Interviewer: The target is an archaeal glutaredoxin family protein, with this sequence: MELFEKVEGSKDDHKVKLYALSTCPWCKKTKKLLESLDVQYYYIDLDTATEEKKNEVRDELLELNPSGNVPTIIIDEGDEIIVGFKEEKIKEILED

The starting minibinder is: NKLVEFMRKNGVSEKLVERFKKYLEKEGLTERMERLWFELVRLLAEGIFDERPLKVILELNRERIKRGSDTYSLIPYLIYEDFKRKAHQ

This is the structural model for those sequences.
């Protein structure tokens, strides 16, 4: 979590981690959706993180999502894994 | 596959080659994407780590968006970082 940026939100009943790239438009849409739902989440832009700790976070992502595609949301340590911009799935899990 | 063999010849780790092979089998490449991949590996094998390979990576991912993907691939970044790390040993 030290490399992740925290985004405050009133809905904090899930641990929400977003793996992203700063240049990725779908990652930006995902951030906007989570914020519109007032969800507390953590994100990392893997293209801007420091090199050594970035490798650990990338390995963590690749273990849970071998494709390595972003955006990837990992909820509650892997209880749910959402790859790509899946608006209805995100709302289903996090809106309430 | 000629691109896979080129990657091996130029020192891409077997772990990353296997990830790329799975990506290739699942998604395929357009002719333009294949040329961009050859260019990326060539630049990195020549020890170039400025904005040029990063622009190639961005173009590769923009091509994926044009093909309808809702993701960017991390694989070209993994390969870039692997070459860069080895160059600084």
């Amino acid at each position: 979590m030290e490399l992740f940026e925290k985004v405050e939100g009133s809905k904090d009943d899930h641990k929400v981690k977003l793996y992203a790239l700063s240049t990725c438009p779908w990652c930006k849409k995902t951030k906007k959706l989570l914020e519109s739902l007032d969800v507390q989440y953590y994100y990392i832009d893997l293209d801007t993180a420091t090199e050594e700790k970035k490798n650990e976070v990338r390995d963590e992502l690749l273990e849970l999502n071998p494709s390595g595609n972003v955006p990837t949301i990992i909820i509650d340590e892997g209880d749910e894994i959402i790859v790509g911009f899946k608006e209805e799935k995100i709302k289903e899990i996090l809106e309430d | 596959n000629k691109l896979v063999e080129f990657m091996r010849k130029n020192g891409v780790s077997e772990k990353l080659v296997e990830r790329f092979k799975k990506y290739l089998e699942k998604e395929g490449l357009t002719e333009r994407m294949e040329r961009l991949w050859f260019e990326l590996v060539r630049l990195l094998a020549e020890g170039i780590f400025d904005e040029r390979p990063l622009k190639v990576i961005l173009e590769l991912n923009r091509e994926r968006i044009k093909r309808g993907s809702d993701t960017y691939s991390l694989i070209p970044y993994l390969i870039y970082e692997d070459f860069k790390r080895k160059a600084h040993q």

Designer: All the structures and binding effects we discuss come from computational prediction, not laboratory measurement.

Interviewer: The first trial makes two swaps in the binder's fifth helix, I75K and E81K. What happens?

Designer: The pair is predicted to weaken binding greatly. Originally, I75 grazes the target's S67, while E81 forms a salt bridge with the target's K54 and sits near its like-charged E51. With both lysines, the complex cannot be modelled reliably. Putting a positive charge beside K54 may hurt, but neither swap is isolated.

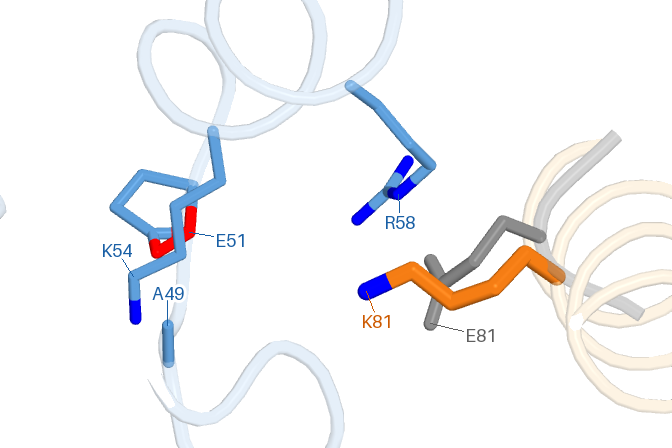
E81K is shown with target residues E51, K54 and R58, with the old side chain gray, the new one orange and the target blue. Throughout, dashed lines are the polar contacts of just the one model drawn; the discussion ignores those that don't recur across predictions.

Interviewer: What about D70E in the binder's loop, with R85D in the fifth helix?

Designer: That scores below the starting design. D70 rests against the target's W26 and G84, hydrogen-bonds to its F85 backbone and pairs with its K86. Glutamate keeps only the W26 and K86 contacts. Binder R85 has no stable partner, whereas D85 brings negative charge near the target's E51. Either change could contribute.

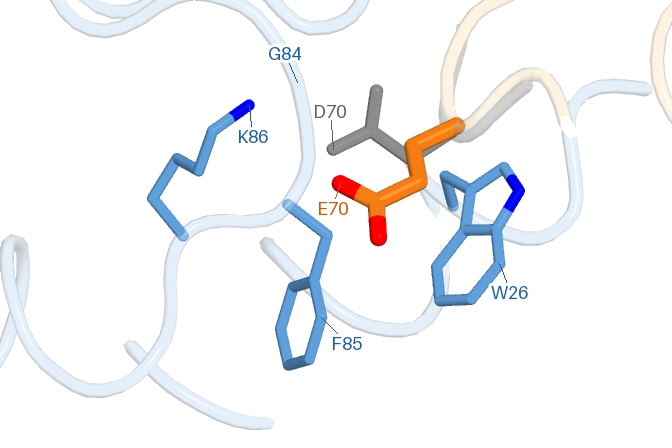
D70E is shown with target residues W26, G84, F85 and K86.

Interviewer: And I65F, in the fourth helix?

Designer: It is expected to reduce affinity sharply. I65 only brushes the target's W26, and phenylalanine leaves no dependable binding arrangement. Perhaps the ring is too bulky, though that light contact does not explain so large an effect.

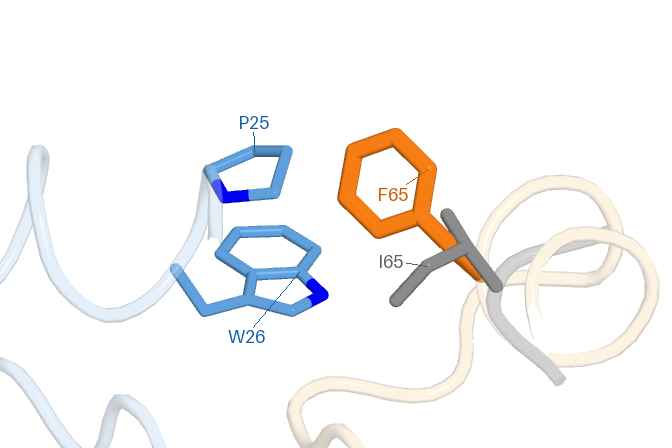
I65F is shown with target residues P25 and W26.

Interviewer: How do L78M and E81D fare together in the fifth helix?

Designer: They are predicted to strengthen binding. L78 lies against the target's R58, and the flexible methionine reaches its L62 as well. D81 remains near the target's E51 but forms salt bridges with both K54 and R58, where glutamate engages only K54. Binder L74 also gains packing against the target's L21 and V70. The credit cannot be divided, and both swaps go into the current lead.

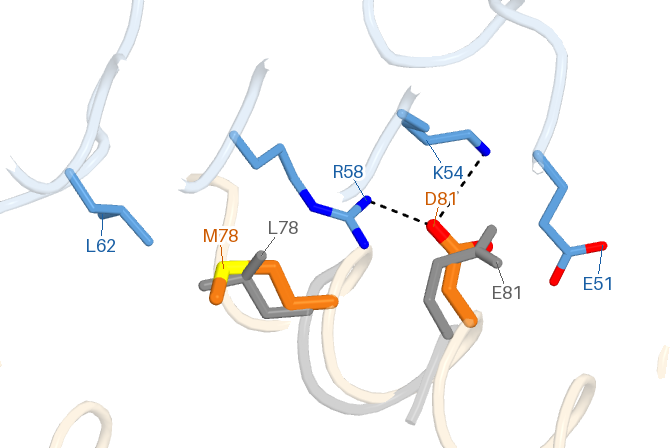
L78M and E81D are shown with target residues E51, K54, R58 and L62.

Interviewer: What does Y77V do in the same helix?

Designer: This variant is predicted to bind more weakly. Tyrosine lies against the target's L21 and D47, while valine only skims L21, L46 and R58. Binder T71 also loses a hydrogen bond to the target's N69. Valine is probably too short to fill the space.

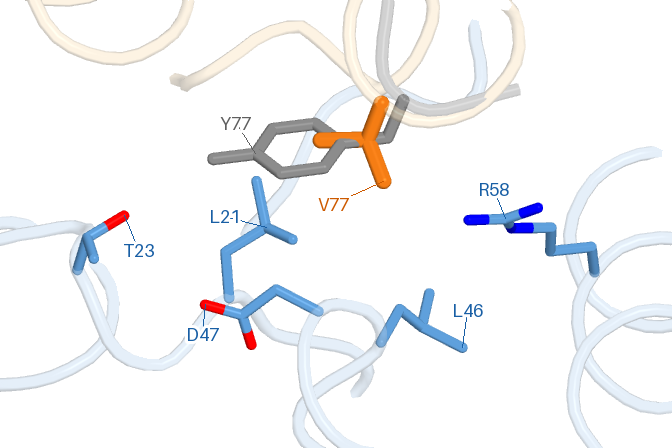
Y77V is shown with target residues L21, L46, D47 and R58.

Interviewer: Suppose the trial is D70E alone?

Designer: It scores below the current lead. Again the target's W26 and K86 stay engaged, while the G84 contact and F85 backbone hydrogen bond disappear. Since the charge is unchanged, the extra methylene probably misplaces the carboxylate.

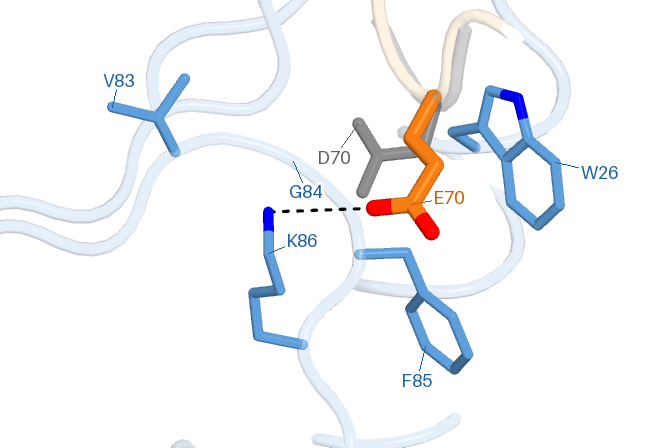
D70E is shown with target residues W26, G84, F85 and K86.

Interviewer: And D70P?

Designer: Proline is predicted to be highly damaging. Aspartate's hydrogen bond and salt bridge give way to faint contacts with the target's W26, V70, P71, G84 and F85. Proline has no charge to offer, and its ring may also constrain the loop.

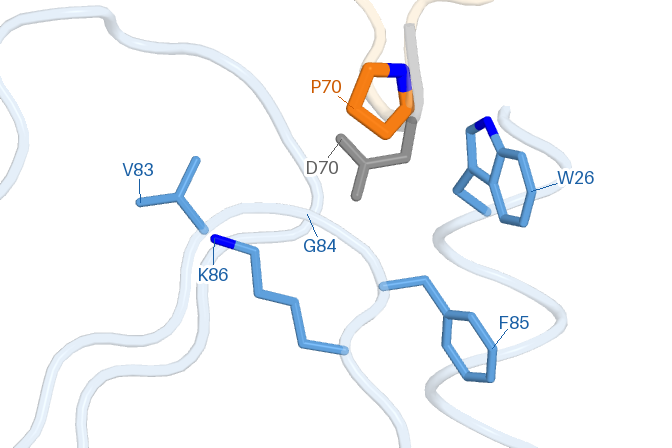
D70P is shown with target residues W26, G84, F85 and K86.

Interviewer: What comes of L58A, in the binder's fourth helix?

Designer: It is expected to reduce affinity. Leucine just reaches the target's T23, and alanine makes no lasting contact. Some side-chain length may be useful here, although the lost contact is a light one.

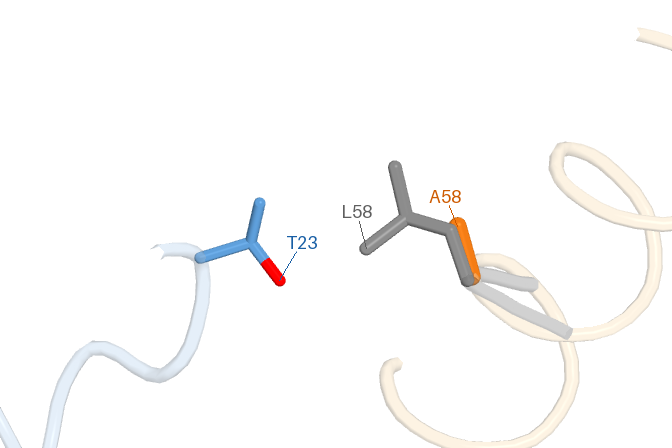
L58A is shown with target residue T23.

Interviewer: How about S73H, in the loop?

Designer: That swap is predicted to weaken binding. Serine grazes the target's L21 and N69, while histidine grazes S67 and N69. Such marginal contacts offer no clear explanation.

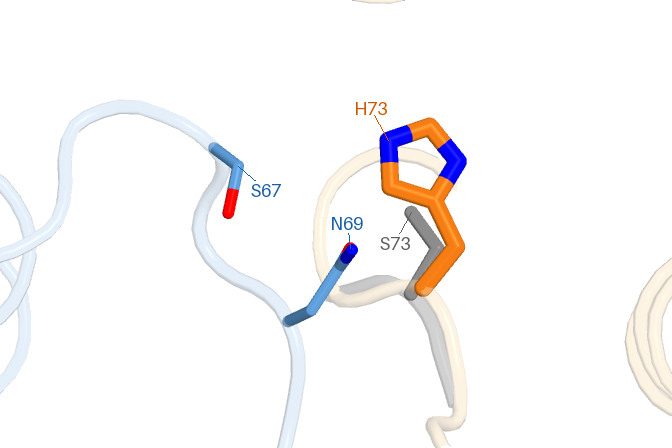
S73H is shown with target residues S67 and N69.

Interviewer: What if E27D in the second helix is combined with M78N?

Designer: The combination scores below the current lead. Binder position 27 loses its faint contact with the target's N69. N78 stays against the target's R58 and adds a hydrogen bond to it, but gives up methionine's contact with L62. That hydrophobic packing may be worth more than the bond, though E27D clouds the comparison.

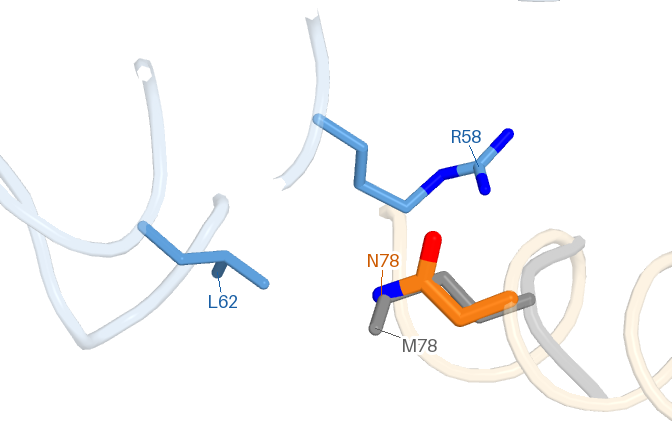
M78N is shown with target residues R58 and L62.

Interviewer: Where does L58E leave the binder?

Designer: It is expected to enhance affinity. Leucine's glancing contact with the target's T23 becomes a hydrogen bond. Glutamate plausibly supplies both the reach that alanine lacks and an acceptor suited to a threonine hydroxyl. E58 joins the current lead.

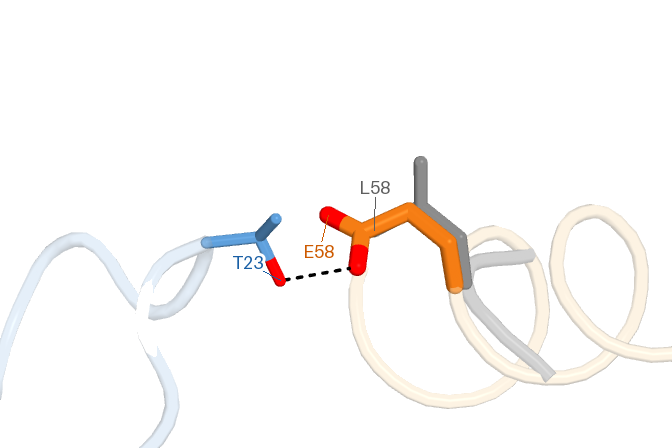
L58E is shown with target residue T23.

Interviewer: What happens with D70E and Y72F, both in the loop?

Designer: Together they are predicted to weaken binding severely. E70 again loses the target's G84 and F85. F72 keeps tyrosine's packing against the target's L21, C24 and P25, and its backbone hydrogen bond with V70, but loses T23. Binder E58 also loses its bond to T23, and Y77 its contact with the target's D47, although L74 gains a backbone bond to the target's G68. D70E alone does less predicted harm on an earlier lead, so the tyrosine hydroxyl may matter, but Y72F is not isolated.

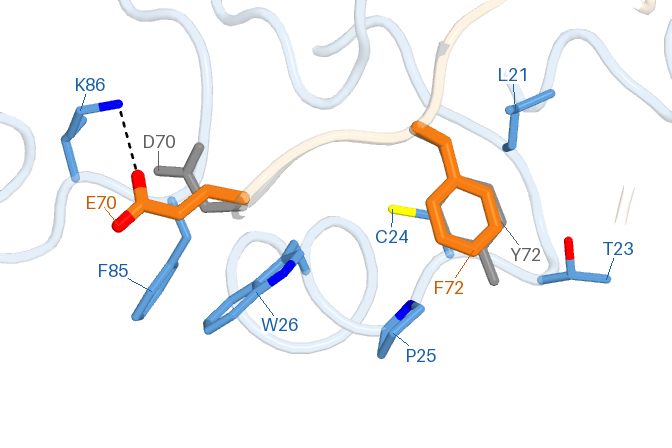
D70E and Y72F are shown with target residues L21, T23, C24, P25, W26, F85 and K86.

Interviewer: And R19L in the second helix, alongside D70S?

Designer: That design scores far below the current lead. R19 leans on the target's L62 and hydrogen-bonds to its P66 backbone, and leucine does neither. Of aspartate's partners on the target, S70 retains only W26. Binder L74 gains the backbone bond to G68, but two polar anchors vanish together, and their shares of the loss are unknown.

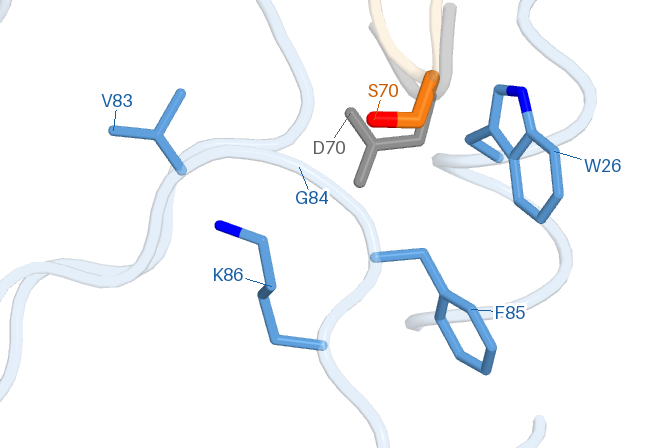
D70S is shown with target residues W26, G84, F85 and K86.

Interviewer: What about R19F by itself?

Designer: It is predicted to bind more weakly. Phenylalanine preserves contact with the target's L62 but cannot hydrogen-bond to P66, and binder L74 again picks up the bond to G68. Packing against L62 seems insufficient to replace arginine.

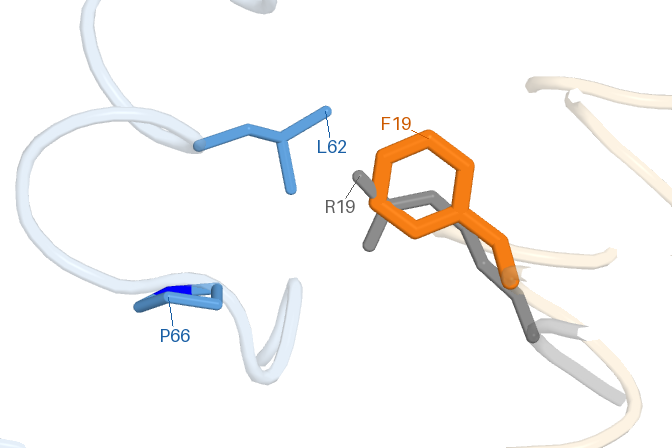
R19F is shown with target residues L62 and P66.

Interviewer: How does S73L fare in the loop?

Designer: It is predicted to be advantageous. In the current lead, serine brushes only the target's N69, and leucine brushes both L21 and N69. Elsewhere, binder I65 settles against the target's P25, and L74 gains a backbone hydrogen bond to N69 while losing packing against the target's L21 and V70. The benefit may therefore be indirect, through a small repositioning of the binder. L73 is carried forward.

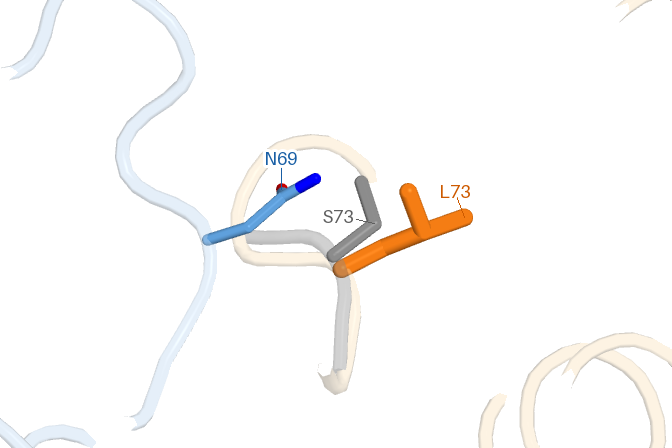
S73L is shown with target residue N69.

Interviewer: And L73Y at that position?

Designer: Tyrosine is expected to reduce affinity greatly. It keeps only the light contact with the target's N69, and neighbouring L74 loses both its bond to N69 and its packing against the target's R58. There are gains too: binder I65 meets the target's W26, T71 bonds to N69, and L74 regains L21. Taken with histidine, this suggests that aromatic rings suit the position poorly.

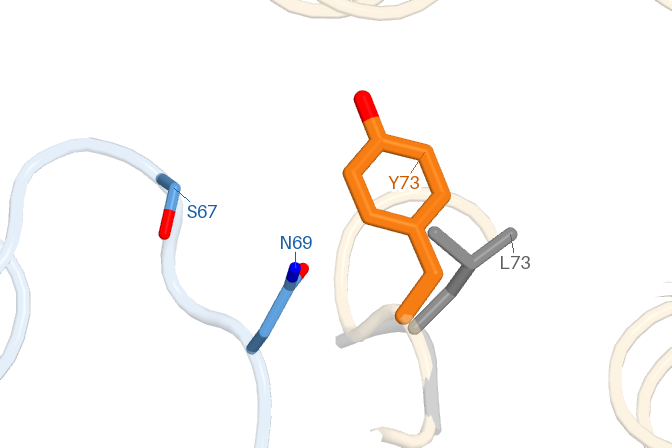
L73Y is shown with target residues S67 and N69.

Interviewer: What does E27R do in the second helix?

Designer: It scores below the current lead. Glutamate's faint contact with the target's N69 disappears, as does binder L74's backbone bond to that residue. The cost may be indirect, and nothing here shows that charge is responsible.

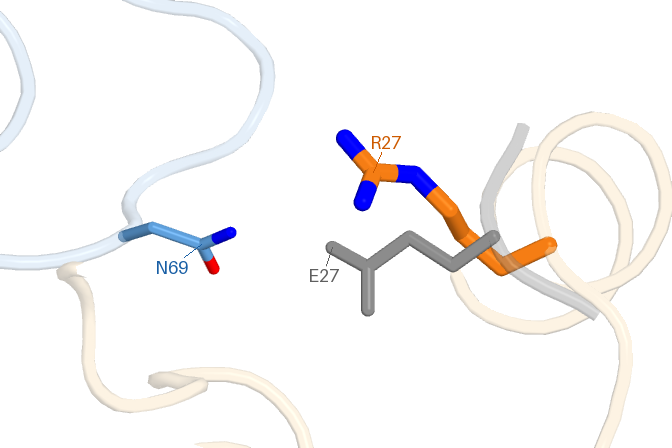
E27R is shown with target residue N69.

Interviewer: How about L74P, in the fifth helix?

Designer: It is predicted to be very damaging. Leucine nestles against the target's L46, R58 and G68, with a backbone hydrogen bond to N69. Proline contacts only G68 and N69, and binder M78 loses the target's L62, although T71 gains a bond to N69. Proline's short reach and lack of a backbone NH probably both count against it.

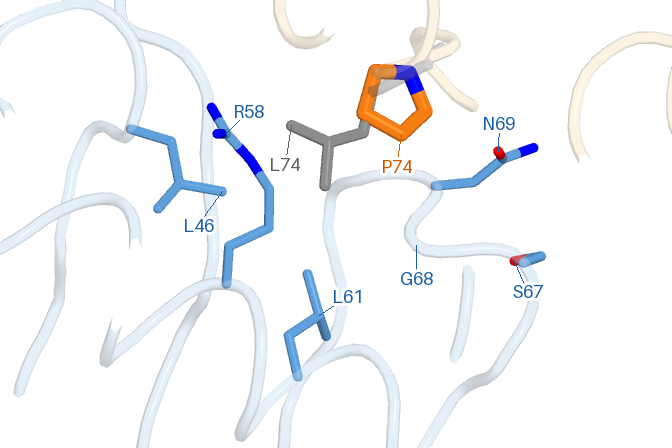
L74P is shown with target residues L46, R58, G68 and N69.

Interviewer: And R19H, in the second helix?

Designer: Histidine is predicted to weaken binding. It keeps both of arginine's contacts, with the target's L62 and P66 backbone, so those do not explain the result. Binder K15, K22 and Y23 gain contacts with the target's D59, P66 and S67, respectively. However, binder I65 loses P25, Y72 loses T23, and L74 loses its bond to N69. The shorter side chain may shift the binder at the expense of those contacts.

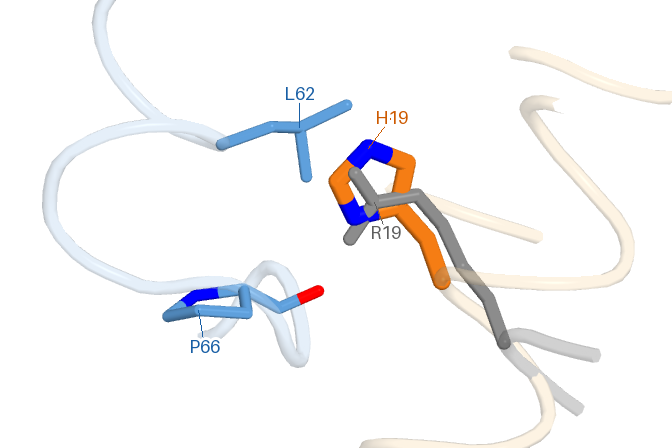
R19H is shown with target residues L62 and P66.

Interviewer: Which design comes out best overall?

Designer: The one carrying L58E, S73L, L78M and E81D, which is predicted to bind far more tightly than the start, with a confidently modelled interface. Its sequence is: NKLVEFMRKNGVSEKLVERFKKYLEKEGLTERMERLWFELVRLLAEGIFDERPLKVIEELNRERIKRGSDTYLLIPYMIYDDFKRKAHQ

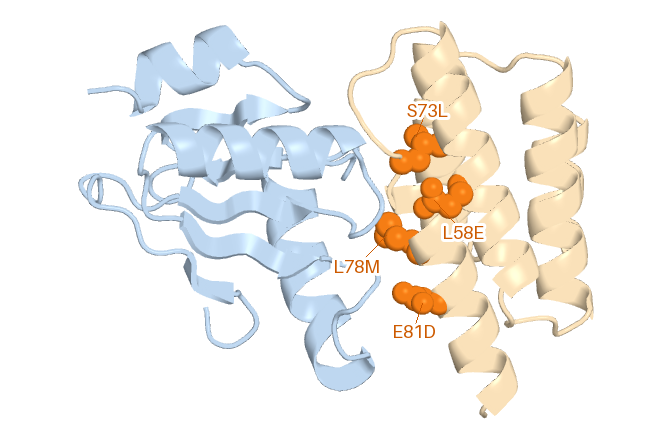
The final complex is shown with the target pale blue, the binder pale orange and the side chains that differ from the start as orange spheres.

Interviewer: So what does this target want from a binder?

Designer: The predictions favor a closely fitted loop. Binder position 70 wants aspartate, whose length and charge suit the target's F85 backbone and K86. Tyrosine at 72 covers the target's L21, T23, C24 and P25 while its backbone bonds to V70, and leucine is preferred next door at 73.

In the fifth helix, they favor substantial side chains for packing: leucine at 74 against the target's L46 and R58, tyrosine at 77 against L21 and D47, and methionine at 78 against R58 and L62. Aspartate at 81 meets the target's K54 and R58, though its predicted benefit is seen only together with M78. On the other helices, they favor arginine at 19 for the target's L62 and P66, and glutamate at 58 for T23.

The models argue against proline at 70 or 74, a longer acid at 70, small side chains at 58 or 77, and aromatic rings at 19, 65 or 73. Even lightly contacting positions such as 27 and 65 deserve caution, since swaps there can be costly to predicted binding.